A binder for this PqqD family protein, from an unclassified Paenibacillus, faces a surface of mixed chemistry. Aromatic and aliphatic side chains on its helices and strands lie among aspartates and glutamates, so covering the nonpolar groups risks stripping water from the charged ones.

Target sequence: MKNKINKHLIVYEEDEEIILLNLVDNKFFALDFISSIFWKQINLEKENKEIVDYISKQFEVTKEQVQKDLEIFLRDLKKSGVIITE

Starting nanobody (VHH): QVQLQESGGGLVQPGGSLRLSCAASGDFDSSFTVGWYRQAPGHQRELVAVKRPGYPPIYTESVKGRFTISRDNARKMVYLQMNSLKPEDTAVYYCNAHPGGSGVIDIDKDLYWGQGTQVTVSS

Predicted structure:
């Protein structure tokens, strides 16, 4: 399943902070440090398994924990209107 | 709702130590991700330390080995132990917190900041 980024999104990046503005409802969201990395990997069109392997290795966290976190992240991006599932 | 208030800042000599405290009130619990940020005059706010439940603490490179983030969930306190302080550590230090979960944070509803505490390191 491939998630589609909302076309009405403004992304502001500064170092390790990402701020998203959804122009449809004028809502601002921040991504924390780990979620910012998830976001960057998704924008590089990495598959979920690749993202889990990368984060698990870089931060020495189990793949199970990272997969759970990525699933919650994607769910909440959809809930916030940032991504649209087709 | 959560409110955060920093304390413990002050004037210290290079090589000295300070312990910053952040008191949380309201619906704060152990699921929250907590962090410390700092802002020097003329600079953007930058990450110092963050603790996401389930992950090791993460520190910006310039403070690794010198700073330690910790928390006391029973007292709703977040701490930053700052050792071997340097003049470049001079800044206003802010704690922040957001509820556990995805790290996708509705800034208006779920991202909480303290008012800041000044740390000045001077010879």
């Amino acid at each position: 399943m491939k998630n589609k980024i909302n076309k009405h999104l403004i992304v502001y990046e500064e170092d390790e902070e990402i701020i998203l503005l959804n122009l449809v409802d004028n809502k601002f969201f921040a991504l924390d440090f780990i979620s910012s990395i998830f976001w960057k990997q998704i924008n590089l069109e990495k598959e979920n398994k690749e993202i889990v392997d990368y984060i698990s290795k870089q931060f020495e966290v189990t793949k199970e924990q990272v997969q759970k976190d990525l699933e919650i992240f994607l769910r909440d991006l959809k809930k916030s209107g940032v991504i649209i599932t087709e | 709702q959560v409110q955060l208030q920093e304390s413990g800042g002050g004037l210290v000599q290079p090589g000295g130590s300070l312990r910053l405290s952040c008191a949380a009130s309201g619906d704060f619990d152990s699921s929250f991700t907590v962090g410390w940020y700092r802002q020097a005059p003329g600079h953007q706010r930058e990450l110092v330390a963050v603790k996401r439940p389930g992950y090791p603490p993460i520190y910006t490179e310039s403070v690794k080995g010198r700073f330690t983030i910790s928390r006391d969930n029973a007292r709703k306190m977040v701490y930053l132990q700052m050792n071997s302080l340097k003049p470049e550590d001079t800044a206003v230090y802010y704690c922040n917190a957001h509820p556990g979960g995805s790290g996708v944070i509705d800034i208006d509803k779920d991202l909480y900041w303290g008012q800041g505490t000044q740390v000045t390191v001077s010879s």

Residues are numbered sequentially along each chain, without an antibody scheme. All structures and binding outcomes here are predictions, with no affinity measurements behind them.

At the start, the nanobody's CDR2 loop lies against the target's helices, while CDR3 reaches from the helices to a strand and pairs with its backbone. Each round alters the working design, the best found up to that point.

Round 1 tests T33Y+I105R+D106W. Binder Thr33 grazes target Asp32, Ile105 lies against target Ala30 and Asp32 with a backbone hydrogen bond to the former, and Asp106 touches target Phe29 and forms a salt bridge with Lys27. Predicted binding is sharply reduced. No reliable bound structure emerges, so it is only an inference that the bulkier side chains disrupt the strand pairing.

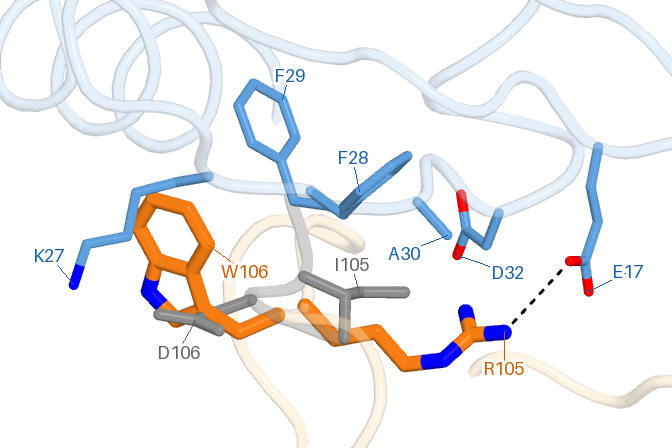
Binder substitutions I105R and D106W, with old side chains gray, new ones orange, and target residues including Lys27, Phe29, Ala30 and Asp32 blue. The close-ups each come from a single predicted structure, whose polar contacts are dashed; some don't hold up in repeat predictions, and the text doesn't count them.

Round 2 applies Y55W+I58F+L111R to the starting design. Binder Tyr55 contacts target Ile34 and Val61 and hydrogen-bonds to Asp69, Ile58 meets target Phe33 and Phe59, and Leu111 has no stable partner. Predicted binding is improved, and all three substitutions enter the working design. Trp55 keeps the hydrogen bond and additionally reaches target Phe38, Ile55, Phe59 and Val66, Phe58 meets the same phenylalanines as before, and Arg111 forms a salt bridge with target Glu17. Broader nonpolar burial and charge complementarity may both contribute.

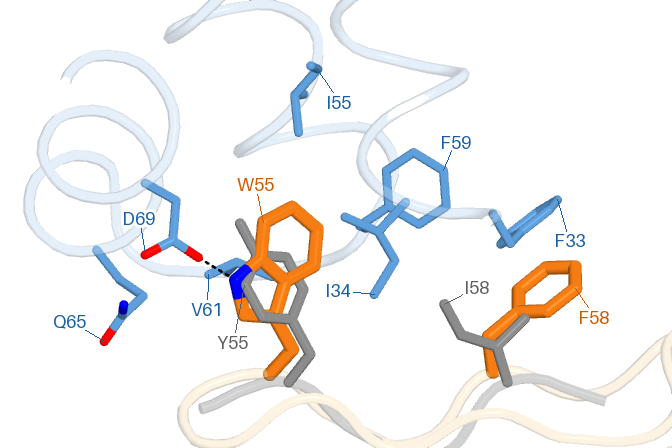
Binder Y55W and I58F beside target Phe33, Ile34, Ile55, Phe59, Val61 and Asp69.

Round 3 makes T33E, replacing the binder threonine that skims target Asp32. Predicted binding is essentially unchanged, and threonine stays. Glu33 brings a like charge near that aspartate, but water may screen the repulsion at so marginal a contact.

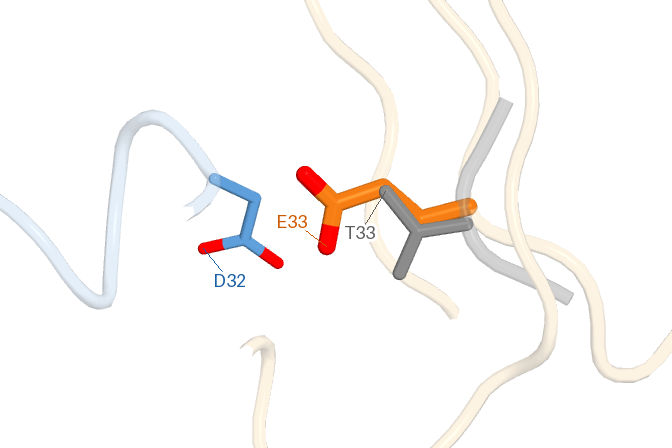
Binder T33E beside target Asp32.

Round 4 combines R52S+W55M+I105F. Binder Arg52 forms salt bridges with target Asp32 and Asp69 and also contacts Ile34 and Ser35. Trp55 occupies the nonpolar patch around target Ile34, and Ile105 pairs with target Ala30. The set is predicted to weaken binding greatly. It cannot be docked with confidence, though losing both the salt bridges and the indole ring is a plausible cause.

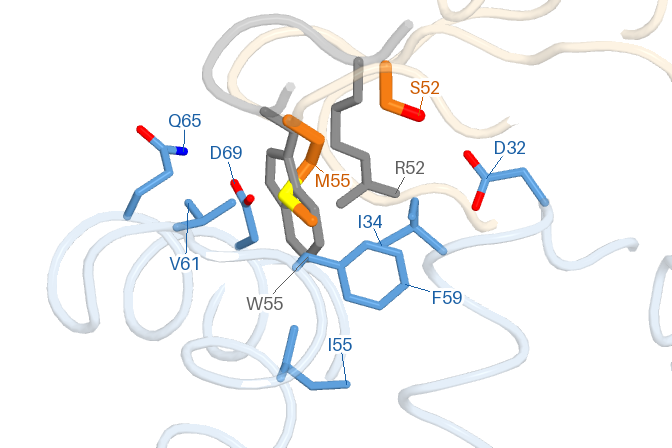
Binder W55M and R52S with target Asp32, Ile34, Phe59, Val61 and Asp69.

Round 5 introduces W55L+I105Y+I107M. Besides the tryptophan in its patch and the isoleucine at target Ala30, it replaces binder Ile107, which rests on target Ile19, Phe28, Phe29 and Ala30. This is predicted to be severely damaging. Again there is no trustworthy complex to inspect. Every set that enlarges binder residue 105 has behaved this way, which suggests limited room there without proving it.

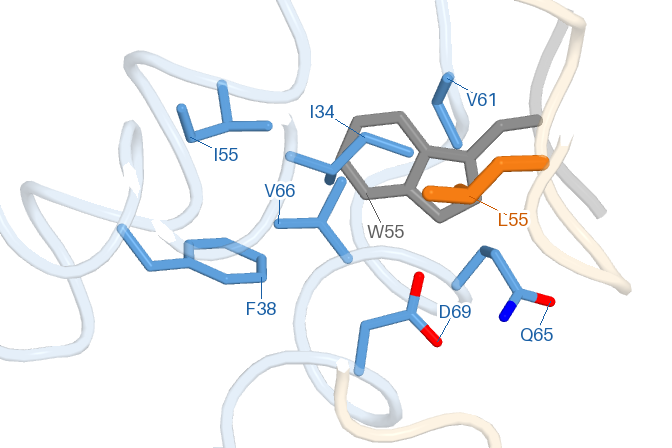
Binder W55L among target Ile34, Phe38, Ile55, Val61 and Asp69.

Round 6 tests S102Q. Binder Ser102 lies against target Ile72 and Phe73, hydrogen-bonding to target Asp76 and, through its backbone, to Ser35. The substitution is predicted to be tolerated without benefit and is not kept. Gln102 only brushes the helix, but the backbone of binder residues 103 and 104 takes over bonds to target Ser35 and Asp76, apparently compensating.

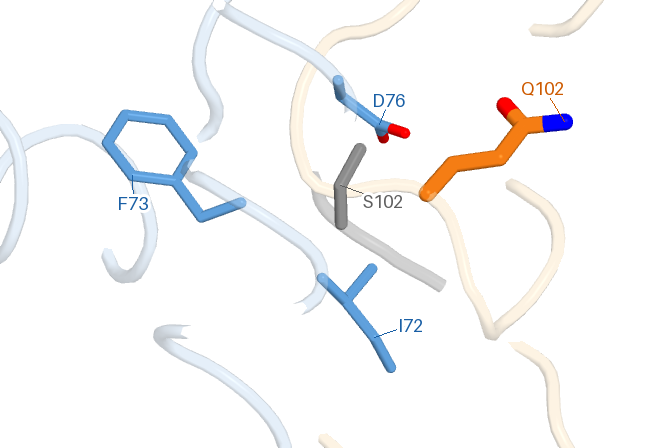
Binder S102Q near target Ile72, Phe73 and Asp76.

Round 7 makes W55F+P56Y+V104W. Binder Trp55 bonds to target Asp69 from its patch, Pro56 touches target Val61, and Val104 sits among target Phe29, Leu31, Phe73, Asp76 and Leu77. A large reduction in predicted binding follows. Phe55 lacks the hydrogen bond, Tyr56 gains a backbone bond to target Phe59, and Trp104 leaves target Phe73 while reaching Leu20, Ser80 and Val82. Wider contact need not mean better fit: the large ring may displace CDR3, although the loss at position 55 could matter as much.

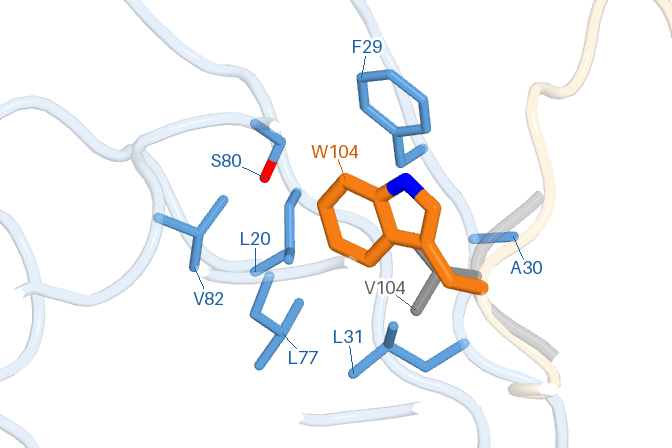
Binder V104W with target Leu20, Phe29, Leu31, Leu77, Ser80 and Val82.

Round 8 tries W55Y+F58T+D108G. Binder Trp55 spans its nonpolar patch, Phe58 meets target Phe33 and Phe59, and Asp108 makes no lasting contact. Predicted binding is reduced. Tyr55 preserves the bond to target Asp69 but covers less surface, Thr58 retains only target Phe33, and binder Arg52 loses its salt bridge to Asp69. Thinner packing across CDR2 is the likely cost.

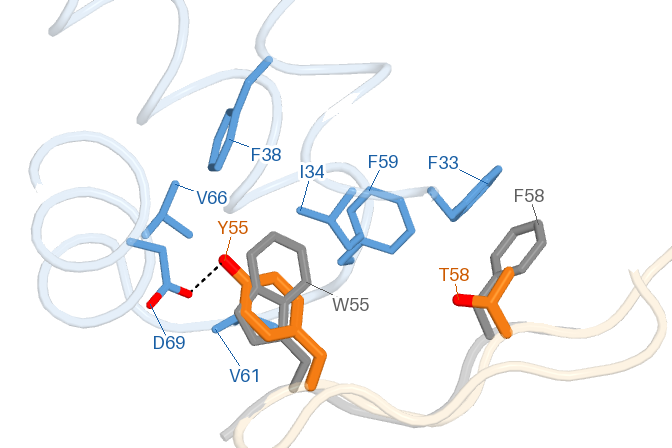
Binder W55Y and F58T facing target Phe33, Ile34, Phe38, Phe59, Val61 and Asp69.

Round 9 introduces G103L, where the binder's glycine offers only a backbone hydrogen bond to target Asp32. The substitution is predicted to strengthen binding greatly and joins the working design. Leu103 nestles against target Asp69, Ile72 and Phe73, while its backbone bonds to target Ser35 and Asp76. It probably fills nonpolar space that glycine leaves empty, outweighing the loss of binder Arg52's bonds to target Asp32 and Ser35. Similar backbone bonds bring no gain in round 6, which points to the side chain.

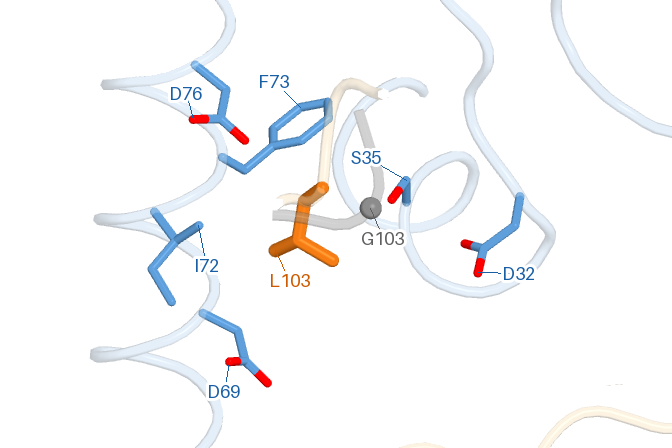
Binder G103L with target Ser35, Asp69, Ile72, Phe73 and Asp76.

Round 10 applies F58T+L103G+R111L. Binder Phe58 touches target Phe33 and Phe59, Leu103 covers target Ile72 and Phe73, and Arg111 pairs with target Glu17. Predicted binding is greatly reduced. Thr58 loses Phe59, Gly103 returns to its lone backbone bond, and Leu111 finds no partner. Given round 9, removing Leu103 probably explains much of the decline.

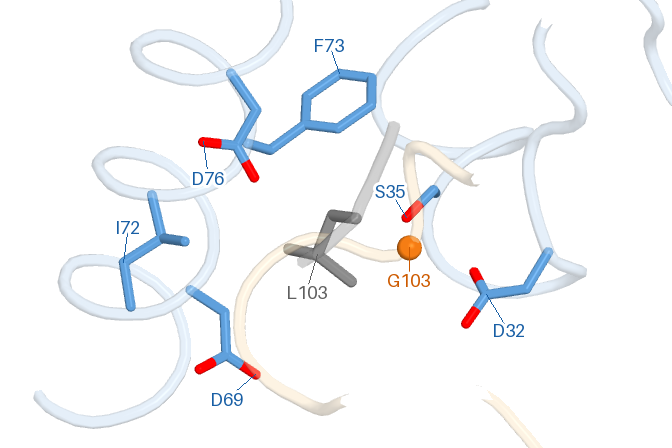
Binder L103G with target Asp32, Ser35, Ile72, Phe73 and Asp76.

Round 11 tests L103V+D106R+R111M. Binder Leu103 lies on the target helix bearing Asp69, Asp106 now touches only target Phe29, and Arg111 holds its salt bridge. The combination is predicted to be highly damaging. Val103 no longer reaches Asp69, Arg106 approaches the like charge of target Lys27, and Met111 touches target Ala30 but cannot pair with Glu17. Both packing and electrostatics appear to suffer.

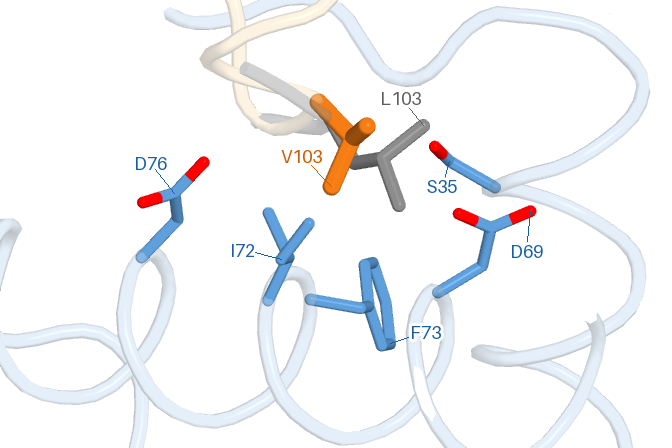
Binder L103V against target Asp69, Ile72, Phe73 and Asp76.

Round 12 combines G54S+F58Y+L103V. Binder Gly54 lightly touches target Val61 and Gln65, Phe58 meets the two target phenylalanines, and Leu103 holds its helical site. These changes are predicted to weaken binding markedly. Ser54 stays peripheral and Tyr58 keeps both partners, whereas Val103 loses target Asp69 and Ile72 along with its backbone bonds. The shorter, β-branched valine is the main suspect, though it is never tested alone.

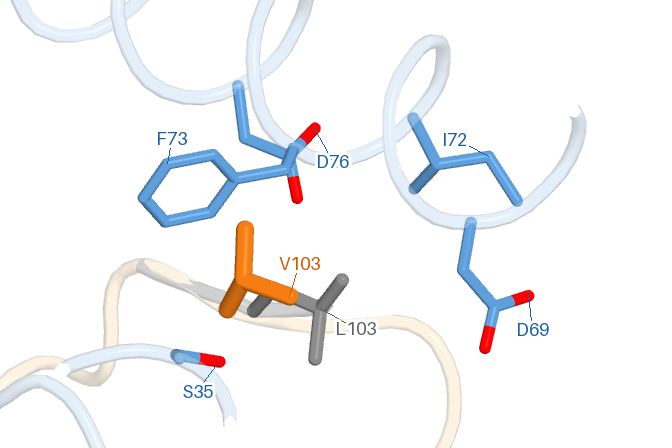
Binder L103V beside target Ser35, Asp69, Ile72 and Phe73.

Round 13 makes V34M+V50L+D110E. Binder Val50 rests on target Phe33, while Val34 and Asp110 have no persistent contact with the target. The set is predicted to be advantageous and becomes part of the working design. Leu50 now meets target Asp32 and Ile34, and binder Ile107 regains target Ile19. Since Met34 and Glu110 remain out of contact, leucine's longer reach is the simplest explanation, but indirect effects on loop shape are possible.

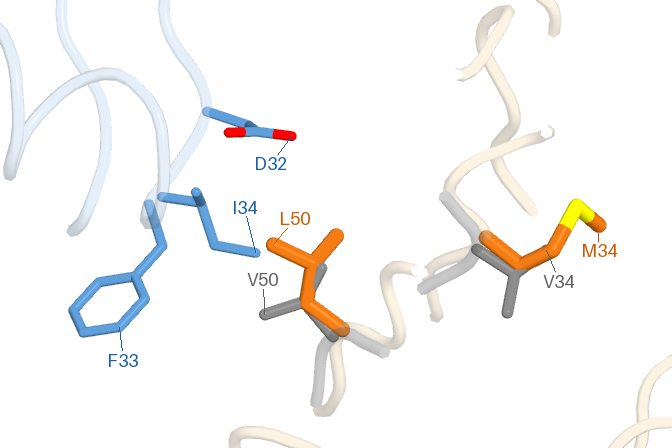
Binder V50L and V34M with target Asp32, Phe33 and Ile34.

Round 14 tries P53N at a binder proline that just reaches target Gln65. Predicted binding is about unchanged, so proline remains. Asn53 makes the same faint contact, suggesting that neither side chain contributes much.

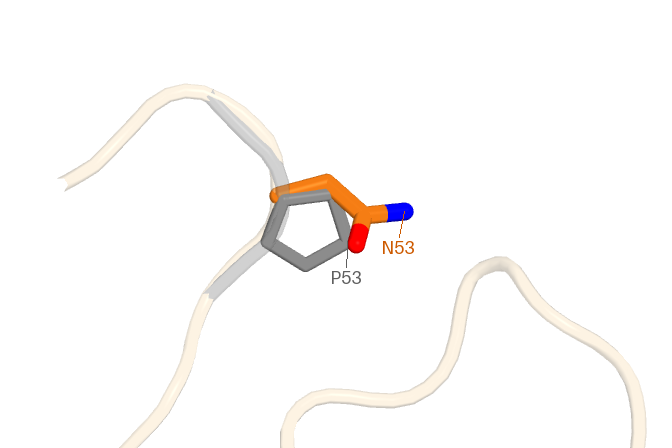
Binder P53N, with no target residue near enough to be drawn.

Round 15 introduces R52Y+G101H+I107T. Binder Arg52 touches target Ile34 and pairs with Asp69, the Gly101 backbone bonds to target Arg75, and Ile107 covers target Ile19 and Phe28 through Ala30, with a backbone bond to Phe28. Predicted binding is steeply reduced. His101 keeps its bond, but Tyr52 replaces the salt bridge with a hydrogen bond and Thr107 retains only Ala30. A looser hold on the strand and the lost charge pair probably share the blame.

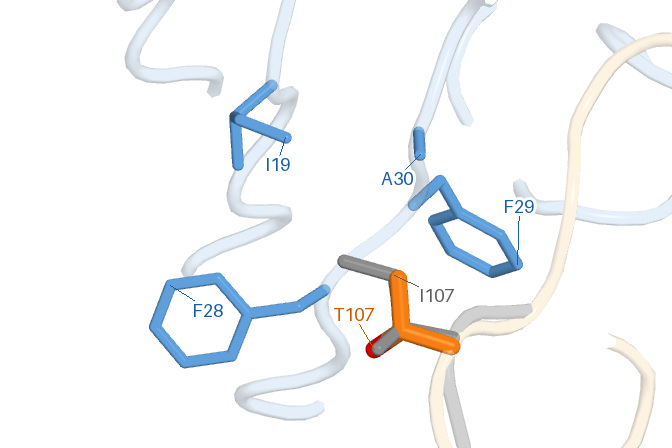
Binder I107T over target Ile19, Phe28, Phe29 and Ala30.

Round 16 applies G54A+F58W+V104T. Binder Gly54 skims target Val61 and Gln65, Phe58 now contacts target Glu16 and Phe33, and Val104 fills its pocket with a backbone bond to target Asp76. The substitutions are predicted to be very damaging. Ala54 settles on Gln65, Trp58 keeps only Phe33, and Thr104 loses target Phe29 and the backbone bond. Threonine resembles valine in shape, so burying its hydroxyl may be costly, although the other changes cannot be excluded.

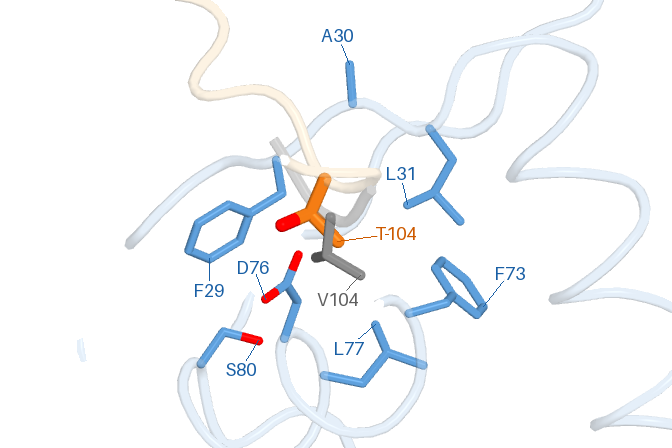
Binder V104T among target Phe29, Leu31, Phe73, Asp76 and Leu77.

Round 17 tests L50K+R52E+I105G. Binder Leu50 contacts target Asp32 and Ile34, Arg52 pairs with target Asp69, and Ile105 lies along target Ala30. Binding is predicted to weaken drastically. No dependable structure results, but a glutamate facing Asp69, a charge on nonpolar surface and a more flexible strand could each contribute.

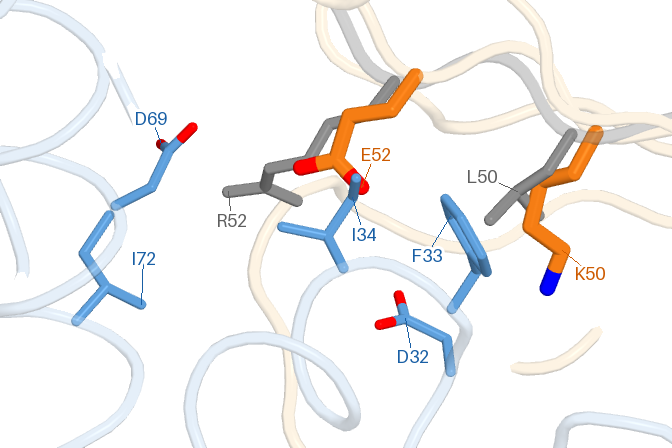
Binder R52E and L50K with target Asp32, Phe33, Ile34 and Asp69.

The best design overall comes from round 13. It carries V34M+V50L+Y55W+I58F+G103L+D110E+L111R, its interface is modelled with confidence, and its predicted binding is greatly improved over the start.

Final sequence: QVQLQESGGGLVQPGGSLRLSCAASGDFDSSFTMGWYRQAPGHQRELVALKRPGWPPFYTESVKGRFTISRDNARKMVYLQMNSLKPEDTAVYYCNAHPGGSLVIDIDKERYWGQGTQVTVSS

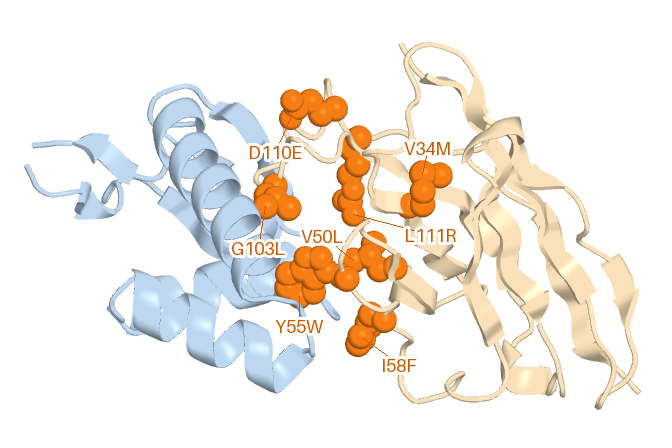
The whole final complex, with the target pale blue, the binder pale orange and side chains that differ from the start as orange spheres.

For this target, the predictions favor closely fitted nonpolar side chains supported by backbone hydrogen bonds. The clearest preference is leucine at binder position 103, against target Ile72 and Phe73, the only gain traced to a single substitution. Evidence from combined changes favors a compact, nonpolar Val104 between the target's strand and helix, with Ile105 and Ile107 along the strand. In CDR2 it favors Trp55, which unites broad packing with a hydrogen bond, alongside aromatic Phe58 and aliphatic Leu50. Positive charges at binder positions 52 and 111 complement target Asp69 and Glu17.

The substitutions tried singly at binder positions 33, 53 and 102 make little predicted difference. The predictions disfavor sets that shrink binder residue 55 or 103, put bulk or polarity at 104, replace Ile105 or Ile107, remove either arginine, or place a positive charge beside target Lys27.